Researcher: The target is the sporulation related domain protein from Thiomonas.

Target sequence: MAEPKALGHRRVRLARTCEQVGWYVQVGAFAEDVRFERLRSRLARDGFETCKAPQTPQNLRLLLVGAYPTRERADQARMRLEKLLGSASYLRHLPTSKHAP

Starting binder: QDDEDLMDQLFELLTDGNIRKRFKSKGEALAFARRAYRRAQRSKDPEYREHFAKVYRQVVAKLQ

A model of the two together, with the target as the first chain:
Amino acid sequence: MAEPKALGHRRVRLARTCEQVGWYVQVGAFAEDVRFERLRSRLARDGFETCKAPQTPQNLRLLLVGAYPTRERADQARMRLEKLLGSASYLRHLPTSKHAP
Amino acid sequence: QDDEDLMDQLFELLTDGNIRKRFKSKGEALAFARRAYRRAQRSKDPEYREHFAKVYRQVVAKLQ
């Protein structure tokens, strides 16, 4: 049976969860979806692969760029993103580990 | 984890501009940011301290 979900091509653009293990650049944290999506879509148009990390205990939407296979690659991306956005960003690894090497 | 949670809260002040949901004024948001900065500077990770300070300075500039 045909469903109106064909019109939902744009719903696939909904922020994908950050599922790949690796290094990421955190570029924002948002209490509201509209502001999250505004930055996400801008970065996607500039060719960055974005995703949403799991929400924090404070219910913030974390916007990440990645995954990168090494911390060095992520740091290079972080520097590019800081230049592009004019604002600070932060490296993190997913999944988060309590066992710091 | 606690360091990352603190960074996430500071990022909200930088990137989501709607401070009224958490704070009654810019002054209260700045007071929170200063407490977070002092807490973060106790971290033994110098890279974390440096990055936190960068975010903090931008938050202060935005909220003043």
């Amino acid at each position: 049976m045909a469903e109106p979900k064909a019109l939902g091509h744009r719903r696939v653009r909904l922020a994908r969860t950050c599922e790949q293990v690796g290094w990421y650049v955190q570029v924002g944290a948002f209490a509201e979806d509209v502001r999250f999506e505004r930055l996400r879509s801008r970065l996607a148009r500039d060719g960055f692969e974005t995703c949403k990390a799991p929400q924090t205990p404070q219910n913030l939407r974390l916007l990440l760029v990645g995954a990168y296979p090494t911390r060095e690659r992520a740091d290079q991306a972080r520097m590019r993103l800081e230049k592009l956005l004019g604002s600070a960003s932060y490296l993190r690894h997913l999944p988060t580990s309590k066992h710091a090497p | 984890q606690d360091d990352e949670d603190l960074m996430d809260q500071l990022f909200e002040l930088l990137t989501d501009g709607n401070i009224r949901k958490r704070f009654k004024s810019k002054g209260e948001a700045l007071a929170f940011a200063r407490r977070a900065y002092r807490r973060a500077q106790r971290s033994k990770d110098p890279e974390y301290r440096e990055h936190f300070a960068k975010v903090y300075r931008q938050v202060v500039a935005k909220l003043q």

All structures and binding changes here are computed from modelled interfaces rather than measured.

If E to H at position 47 goes into the binder, is the complex more or less stable?

Modeller: More stable, the model predicts, so this becomes the baseline. Binder E47 forms a salt bridge with target R71, which histidine only grazes, while binder F11 gains contact with target Q26. These changes don't readily explain the improvement.

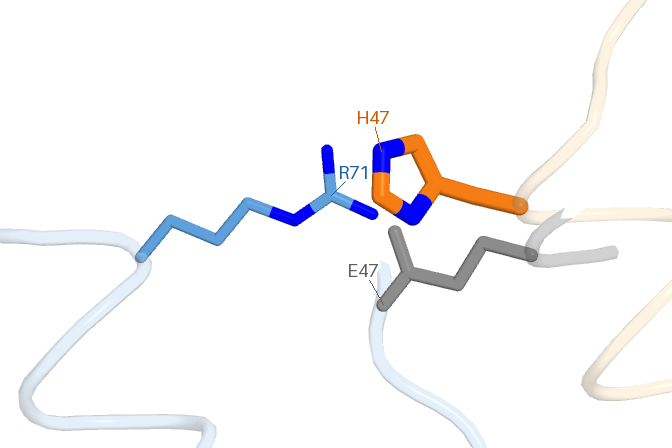
E to H at position 47 near target R71, with the old side chain gray, the new one orange and target residues blue. Only one of the repeated predictions is pictured each time, with dashes for its possible hydrogen bonds; the discussion ignores those that don't recur across predictions.

Researcher: Does a design with E to K at position 4 and E to M at position 12 lose affinity?

Modeller: Yes, predicted affinity falls, and the baseline stays. Binder E4 hydrogen-bonds to target Y90, whereas lysine puts a positive charge beside target R92, and binder D8 loses its salt bridge to that arginine. Methionine adds target A29 to position 12's contact with L60. Repulsion is a plausible cause, but the mutations aren't separated.

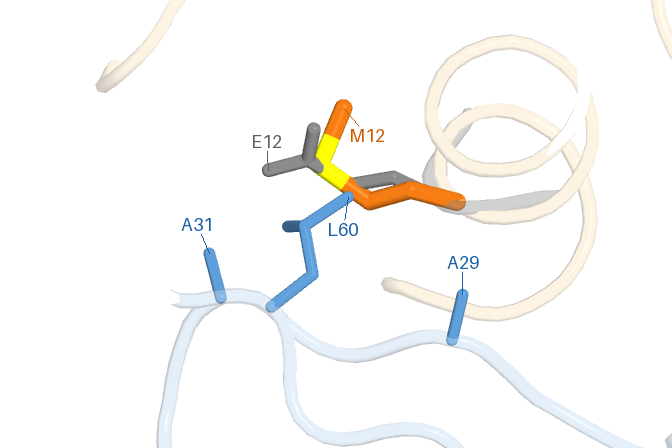
E to M at position 12, with target A29, A31 and L60.

Researcher: Does V to M at position 55 enhance binding?

Modeller: No, predicted binding drops sharply, so valine stays. It only brushes target A88, while methionine lies against both A88 and Y90. However, binder E4 loses its hold on Y90, and binder F11 loses A88. In these surroundings, the longer side chain may crowd its neighbours.

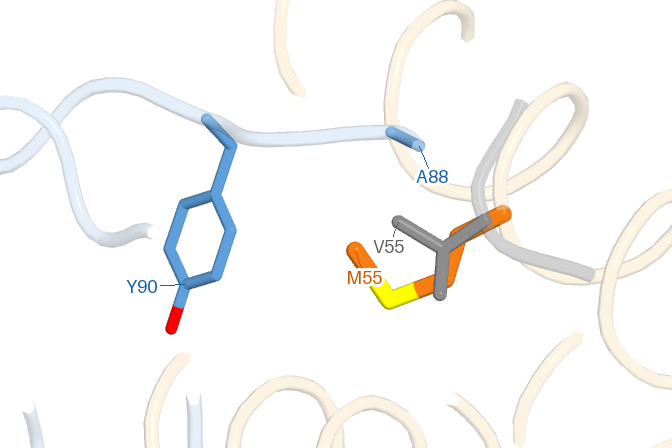
V to M at position 55, with target A88 and Y90.

Researcher: What happens to stability with E to Y at position 4 and L to M at position 14?

Modeller: The modelled complex is less stable, and neither is kept. Tyrosine rests against target R92, giving up glutamate's hydrogen bond to target Y90. Methionine reaches target A88 more fully than leucine does, but binder F11 loses that contact. Either exchange could be responsible.

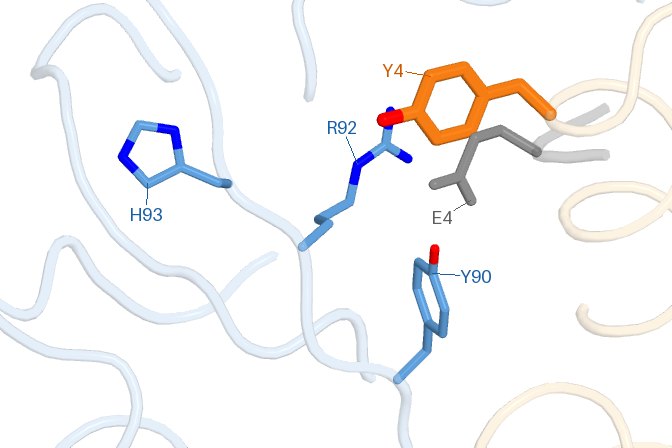
E to Y at position 4, with target Y90, R92 and H93.

Researcher: Is affinity lost with D to A at position 5 and F to H at position 11?

Modeller: No, predicted affinity rises, and both join the baseline. Position 5 touches target Q58 either way. Histidine keeps phenylalanine's contacts with target Q26, V27, G28 and Y90, and adds hydrogen bonds to Q26 and the A88 backbone. A polar ring plausibly suits this spot because it can both pack and bond, though alanine may contribute. Binder D8 also gains a hydrogen bond to target Y90 as E4 loses its own, and binder D45 pairs with target R71.

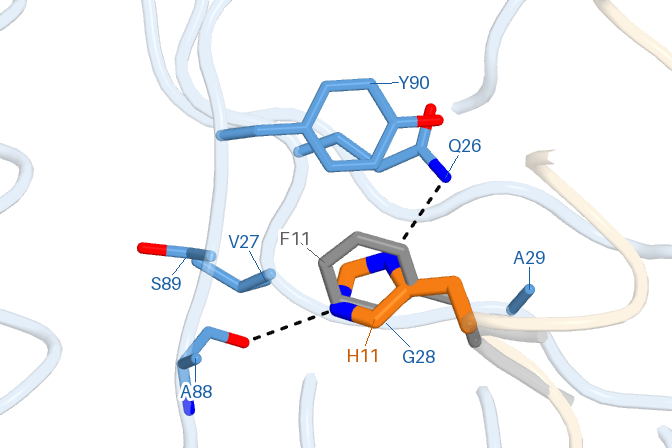
F to H at position 11, with target Q26, V27, G28, A29, A88, S89 and Y90.

Researcher: Do L to S at position 14 and F to A at position 52 improve binding?

Modeller: No, computed binding is far weaker, and both are discarded. Binder L14 covers target S87 and A88, and binder F52 leans on target Y90. Neither small replacement keeps a consistent contact, so lost hydrophobic packing is the likely cost, in unknown shares.

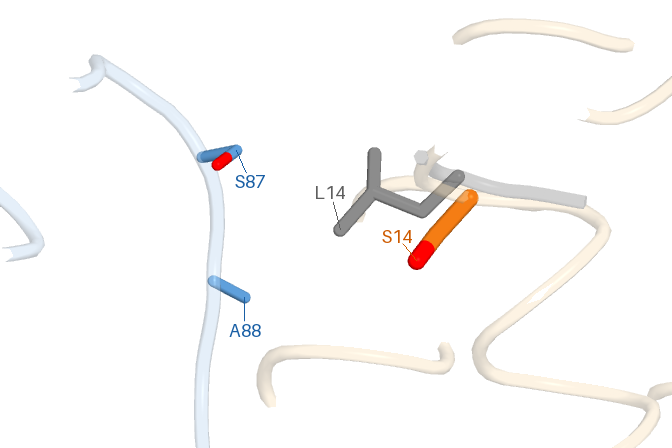
L to S at position 14, with target S87 and A88.

Researcher: Would A to R at position 5 make the complex more or less stable?

Modeller: About equally stable in the prediction, so alanine stays. Both side chains touch target Q58, and arginine's extra length and charge find no new partner.

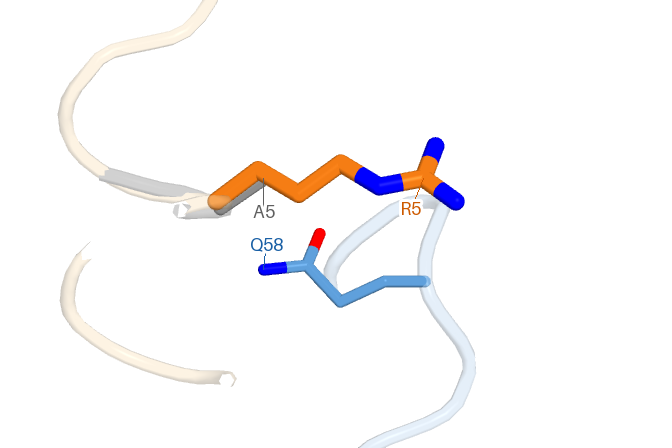
A to R at position 5, with target Q58.

Researcher: Do D to V at position 8 and H to F at position 51 cost affinity?

Modeller: Yes, the predicted loss is large, so the baseline holds. Binder D8 hydrogen-bonds to target Q26 and Y90 and forms a salt bridge with R92. Valine offers only nonpolar contact, with target P57, L60 and L62. Phenylalanine gives up histidine's hydrogen bonds to target D75 and R78 and lies along A88, S89 and Y90. Losing the aspartate's network probably hurts, though both positions shed polar bonds.

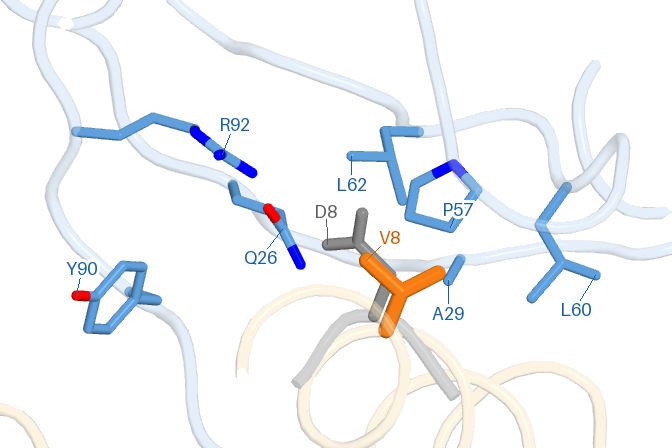
D to V at position 8, with target Q26, P57, L60, L62, Y90 and R92.

Researcher: Is binding enhanced by E to R at position 4 with L to W at position 14?

Modeller: No, it is predicted to be much weaker, and neither carries forward. Binder E4 now only skims target R92 and T96, while arginine presses a like charge against R92. Tryptophan retains leucine's contact with target S87 but misses A88, which binder K54 also loses. Repulsion and an oversized ring could each contribute.

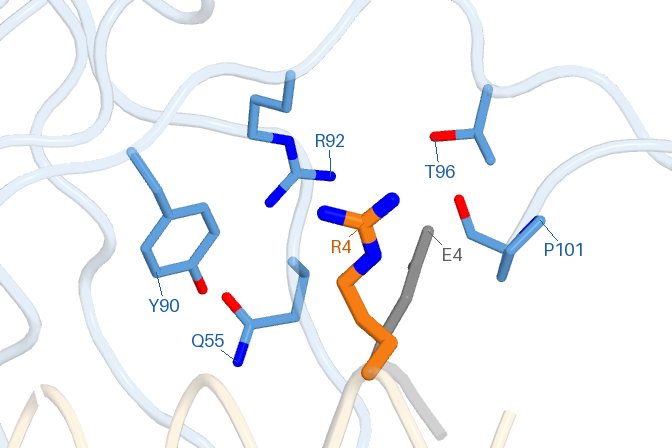
E to R at position 4, with target Y90, R92 and T96.

Researcher: How stable is the complex with K to Y at position 54?

Modeller: Far less stable by prediction, so lysine stays. Binder K54 touches target A88 and forms a salt bridge with E82, despite the nearby positive R78. Tyrosine cannot supply that charge, which may matter, but the model can't place this design reliably, so its contacts are unknown.

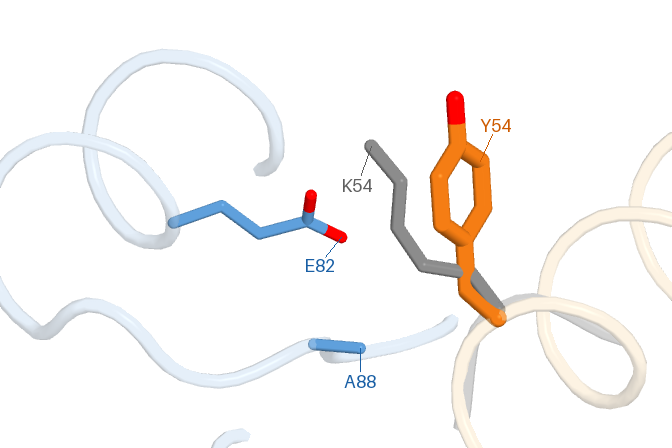
K to Y at position 54, laid onto the baseline's pose, with target E82 and A88.

Researcher: Does affinity fall with L to K at position 14 and D to E at position 16?

Modeller: Yes, steeply in the model, and both are dropped. Lysine trades leucine's packing for hydrogen bonds to target S87 and the A88 backbone, while binder H11 loses its own bond to that backbone. Glutamate keeps aspartate's bond to the target A31 backbone, but loses the salt bridge with R35 and sits near negative E32. Both mutations disturb existing bonds, so neither can be singled out.

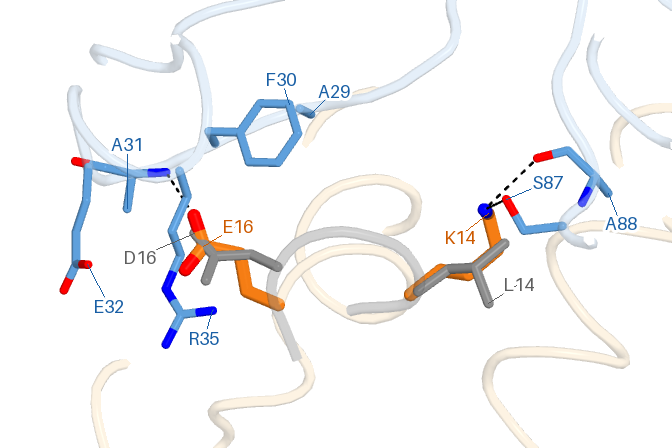
D to E at position 16 and L to K at position 14, with target A31, E32, R35, S87 and A88.

Researcher: Does D to Y at position 8 strengthen binding?

Modeller: No, predicted binding weakens, and aspartate remains. Tyrosine lies against target P57, L62 and R92 and hydrogen-bonds to R92, but the salt bridge and the bonds to Q26 and Y90 disappear. This single mutation suggests that a short, negative side chain is worth more here than added bulk.

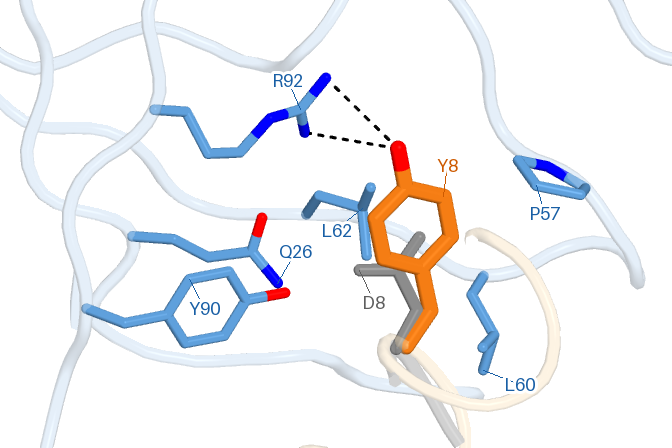
D to Y at position 8, with target Q26, P57, L62, Y90 and R92.

Researcher: With E to A at position 12, is the complex more or less stable?

Modeller: More stable, as computed, and alanine enters the baseline. Both residues touch target A29 and L60, so alanine may help by keeping that contact without holding a charge against nonpolar side chains. Nearby, binder I19 meets target A31, and binder N18 hydrogen-bonds to target E32 as binder K21 loses its salt bridge there.

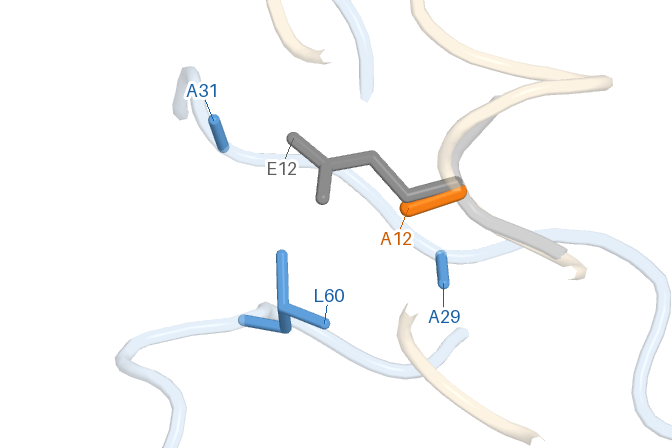
E to A at position 12, with target A29, A31 and L60.

Researcher: Does the design with H to F at position 51 and K to R at position 54 lose affinity?

Modeller: Yes, predicted affinity is much lower, so the baseline is unchanged. Phenylalanine contacts target R78, Y90 and L91 but lacks histidine's hydrogen bond to R78. Arginine keeps the salt bridge with target E82 and bonds to the S89 backbone, yet leaves A88 and brings its charge close to R78. Binder D45 also loses target R71. The cause could lie with either mutation.

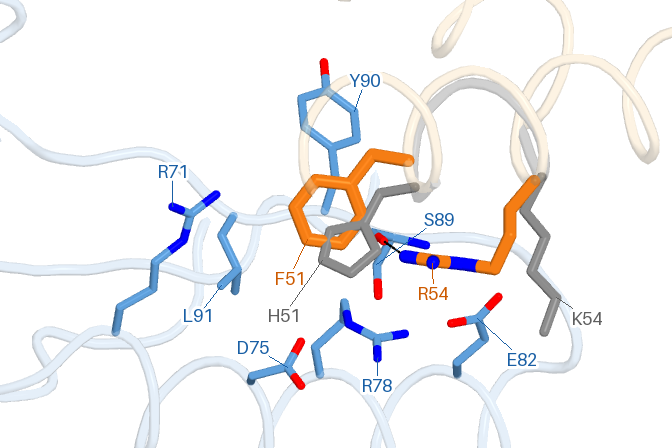
H to F at position 51 and K to R at position 54, with target R78, E82, S89, Y90 and L91.

Researcher: Does H to F at position 51 enhance binding alongside V to A at position 55?

Modeller: No, modelled binding is reduced, and neither is adopted. Phenylalanine leaves target R78 for A88, S89 and Y90, while alanine scarcely reaches A88, which valine covers. Binder D8 and H11 both lose their hold on target Y90, so the pair may unsettle the packing around that tyrosine.

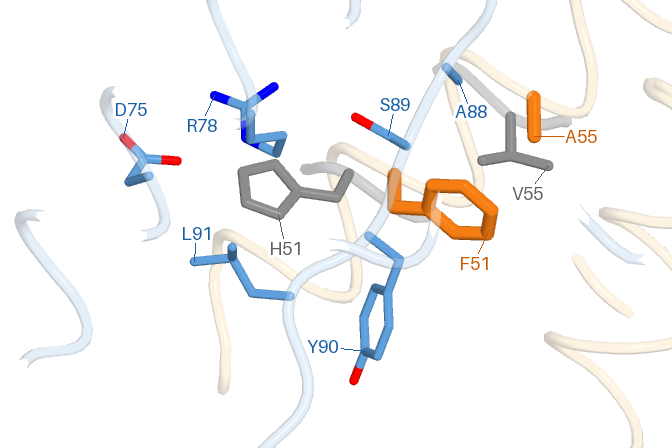
H to F at position 51 and V to A at position 55, with target R78, A88, S89 and Y90.

Researcher: And how is stability affected by H to W at position 51 with V to M at position 55?

Modeller: The complex is predicted to be more stable, and both enter the baseline. Tryptophan gives up histidine's hydrogen bond but spans target R78, Y90 and L91, and a broad aromatic ring can suit an arginine neighbour. Methionine adds target Y90 to valine's contact with A88. The same methionine fares much worse in an earlier baseline, so its value seems to depend on context, whether that means tryptophan or the other mutations adopted since.

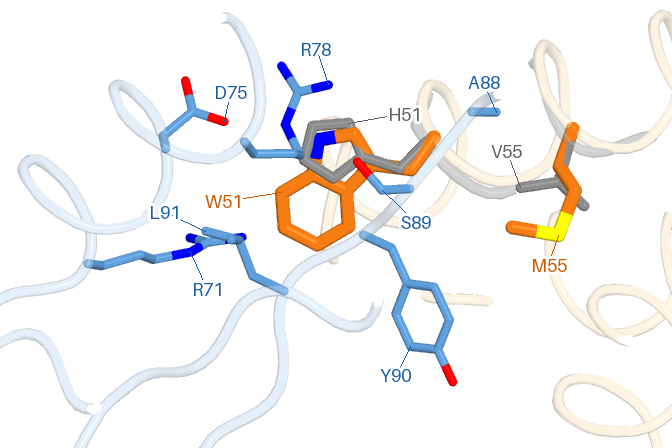
H to W at position 51 and V to M at position 55, with target R78, A88, Y90 and L91.

Researcher: Is affinity lost with N to D at position 18?

Modeller: No, predicted affinity is about the same, and asparagine stays. It hydrogen-bonds to target E32, whereas aspartate gains a salt bridge with target R35 but sits near E32's negative charge. The effects may cancel.

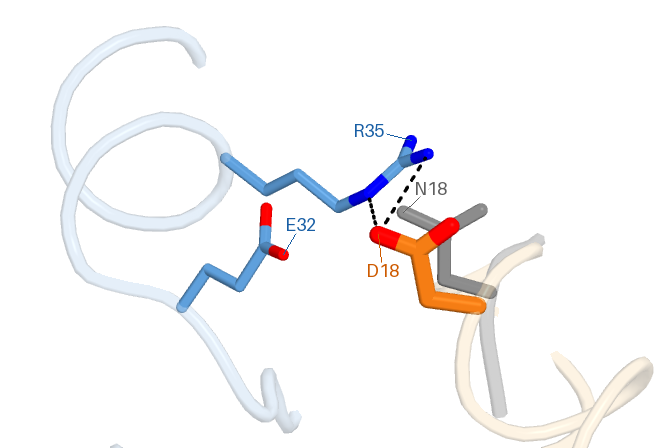
N to D at position 18, with target E32 and R35.

Researcher: Which design is best overall?

Modeller: The current baseline, with A5, H11, A12, H47, W51 and M55 as its mutations. Its interface is modelled with confidence, and its predicted binding is far better than the starting binder's.

Final sequence: QDDEALMDQLHALLTDGNIRKRFKSKGEALAFARRAYRRAQRSKDPHYREWFAKMYRQVVAKLQ

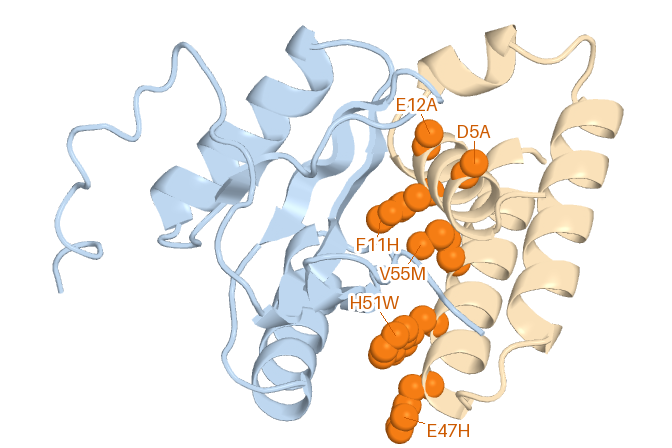
The whole final complex, with the target pale blue, the binder pale orange and side chains that differ from the start as orange spheres.

Researcher: What does this target want from a binder?

Modeller: The predictions favor polar anchors amid close packing. In the binder's first helix, that means aspartate at 8 for target Q26, Y90 and R92, histidine at 11 for Q26 and the A88 backbone, alanine at 12 against A29 and L60, and leucine at 14 against S87 and A88. Binder T15 and D16 hold the target backbone at A29 and A31, with D16 also pairing with R35.

In the binder's last helix, they favor W51, F52 and M55 together around target Y90, and lysine at 54 facing target E82. Binder positions 5 and 18 tolerate the alternatives tried.

They argue against replacing binder D8 or K54, and against M55 in the earlier surroundings. On evidence from paired mutations only, they also disfavor a positive charge at binder position 4 near target R92, a polar or very bulky residue at 14, glutamate at 16, phenylalanine at 51 and alanine at 52.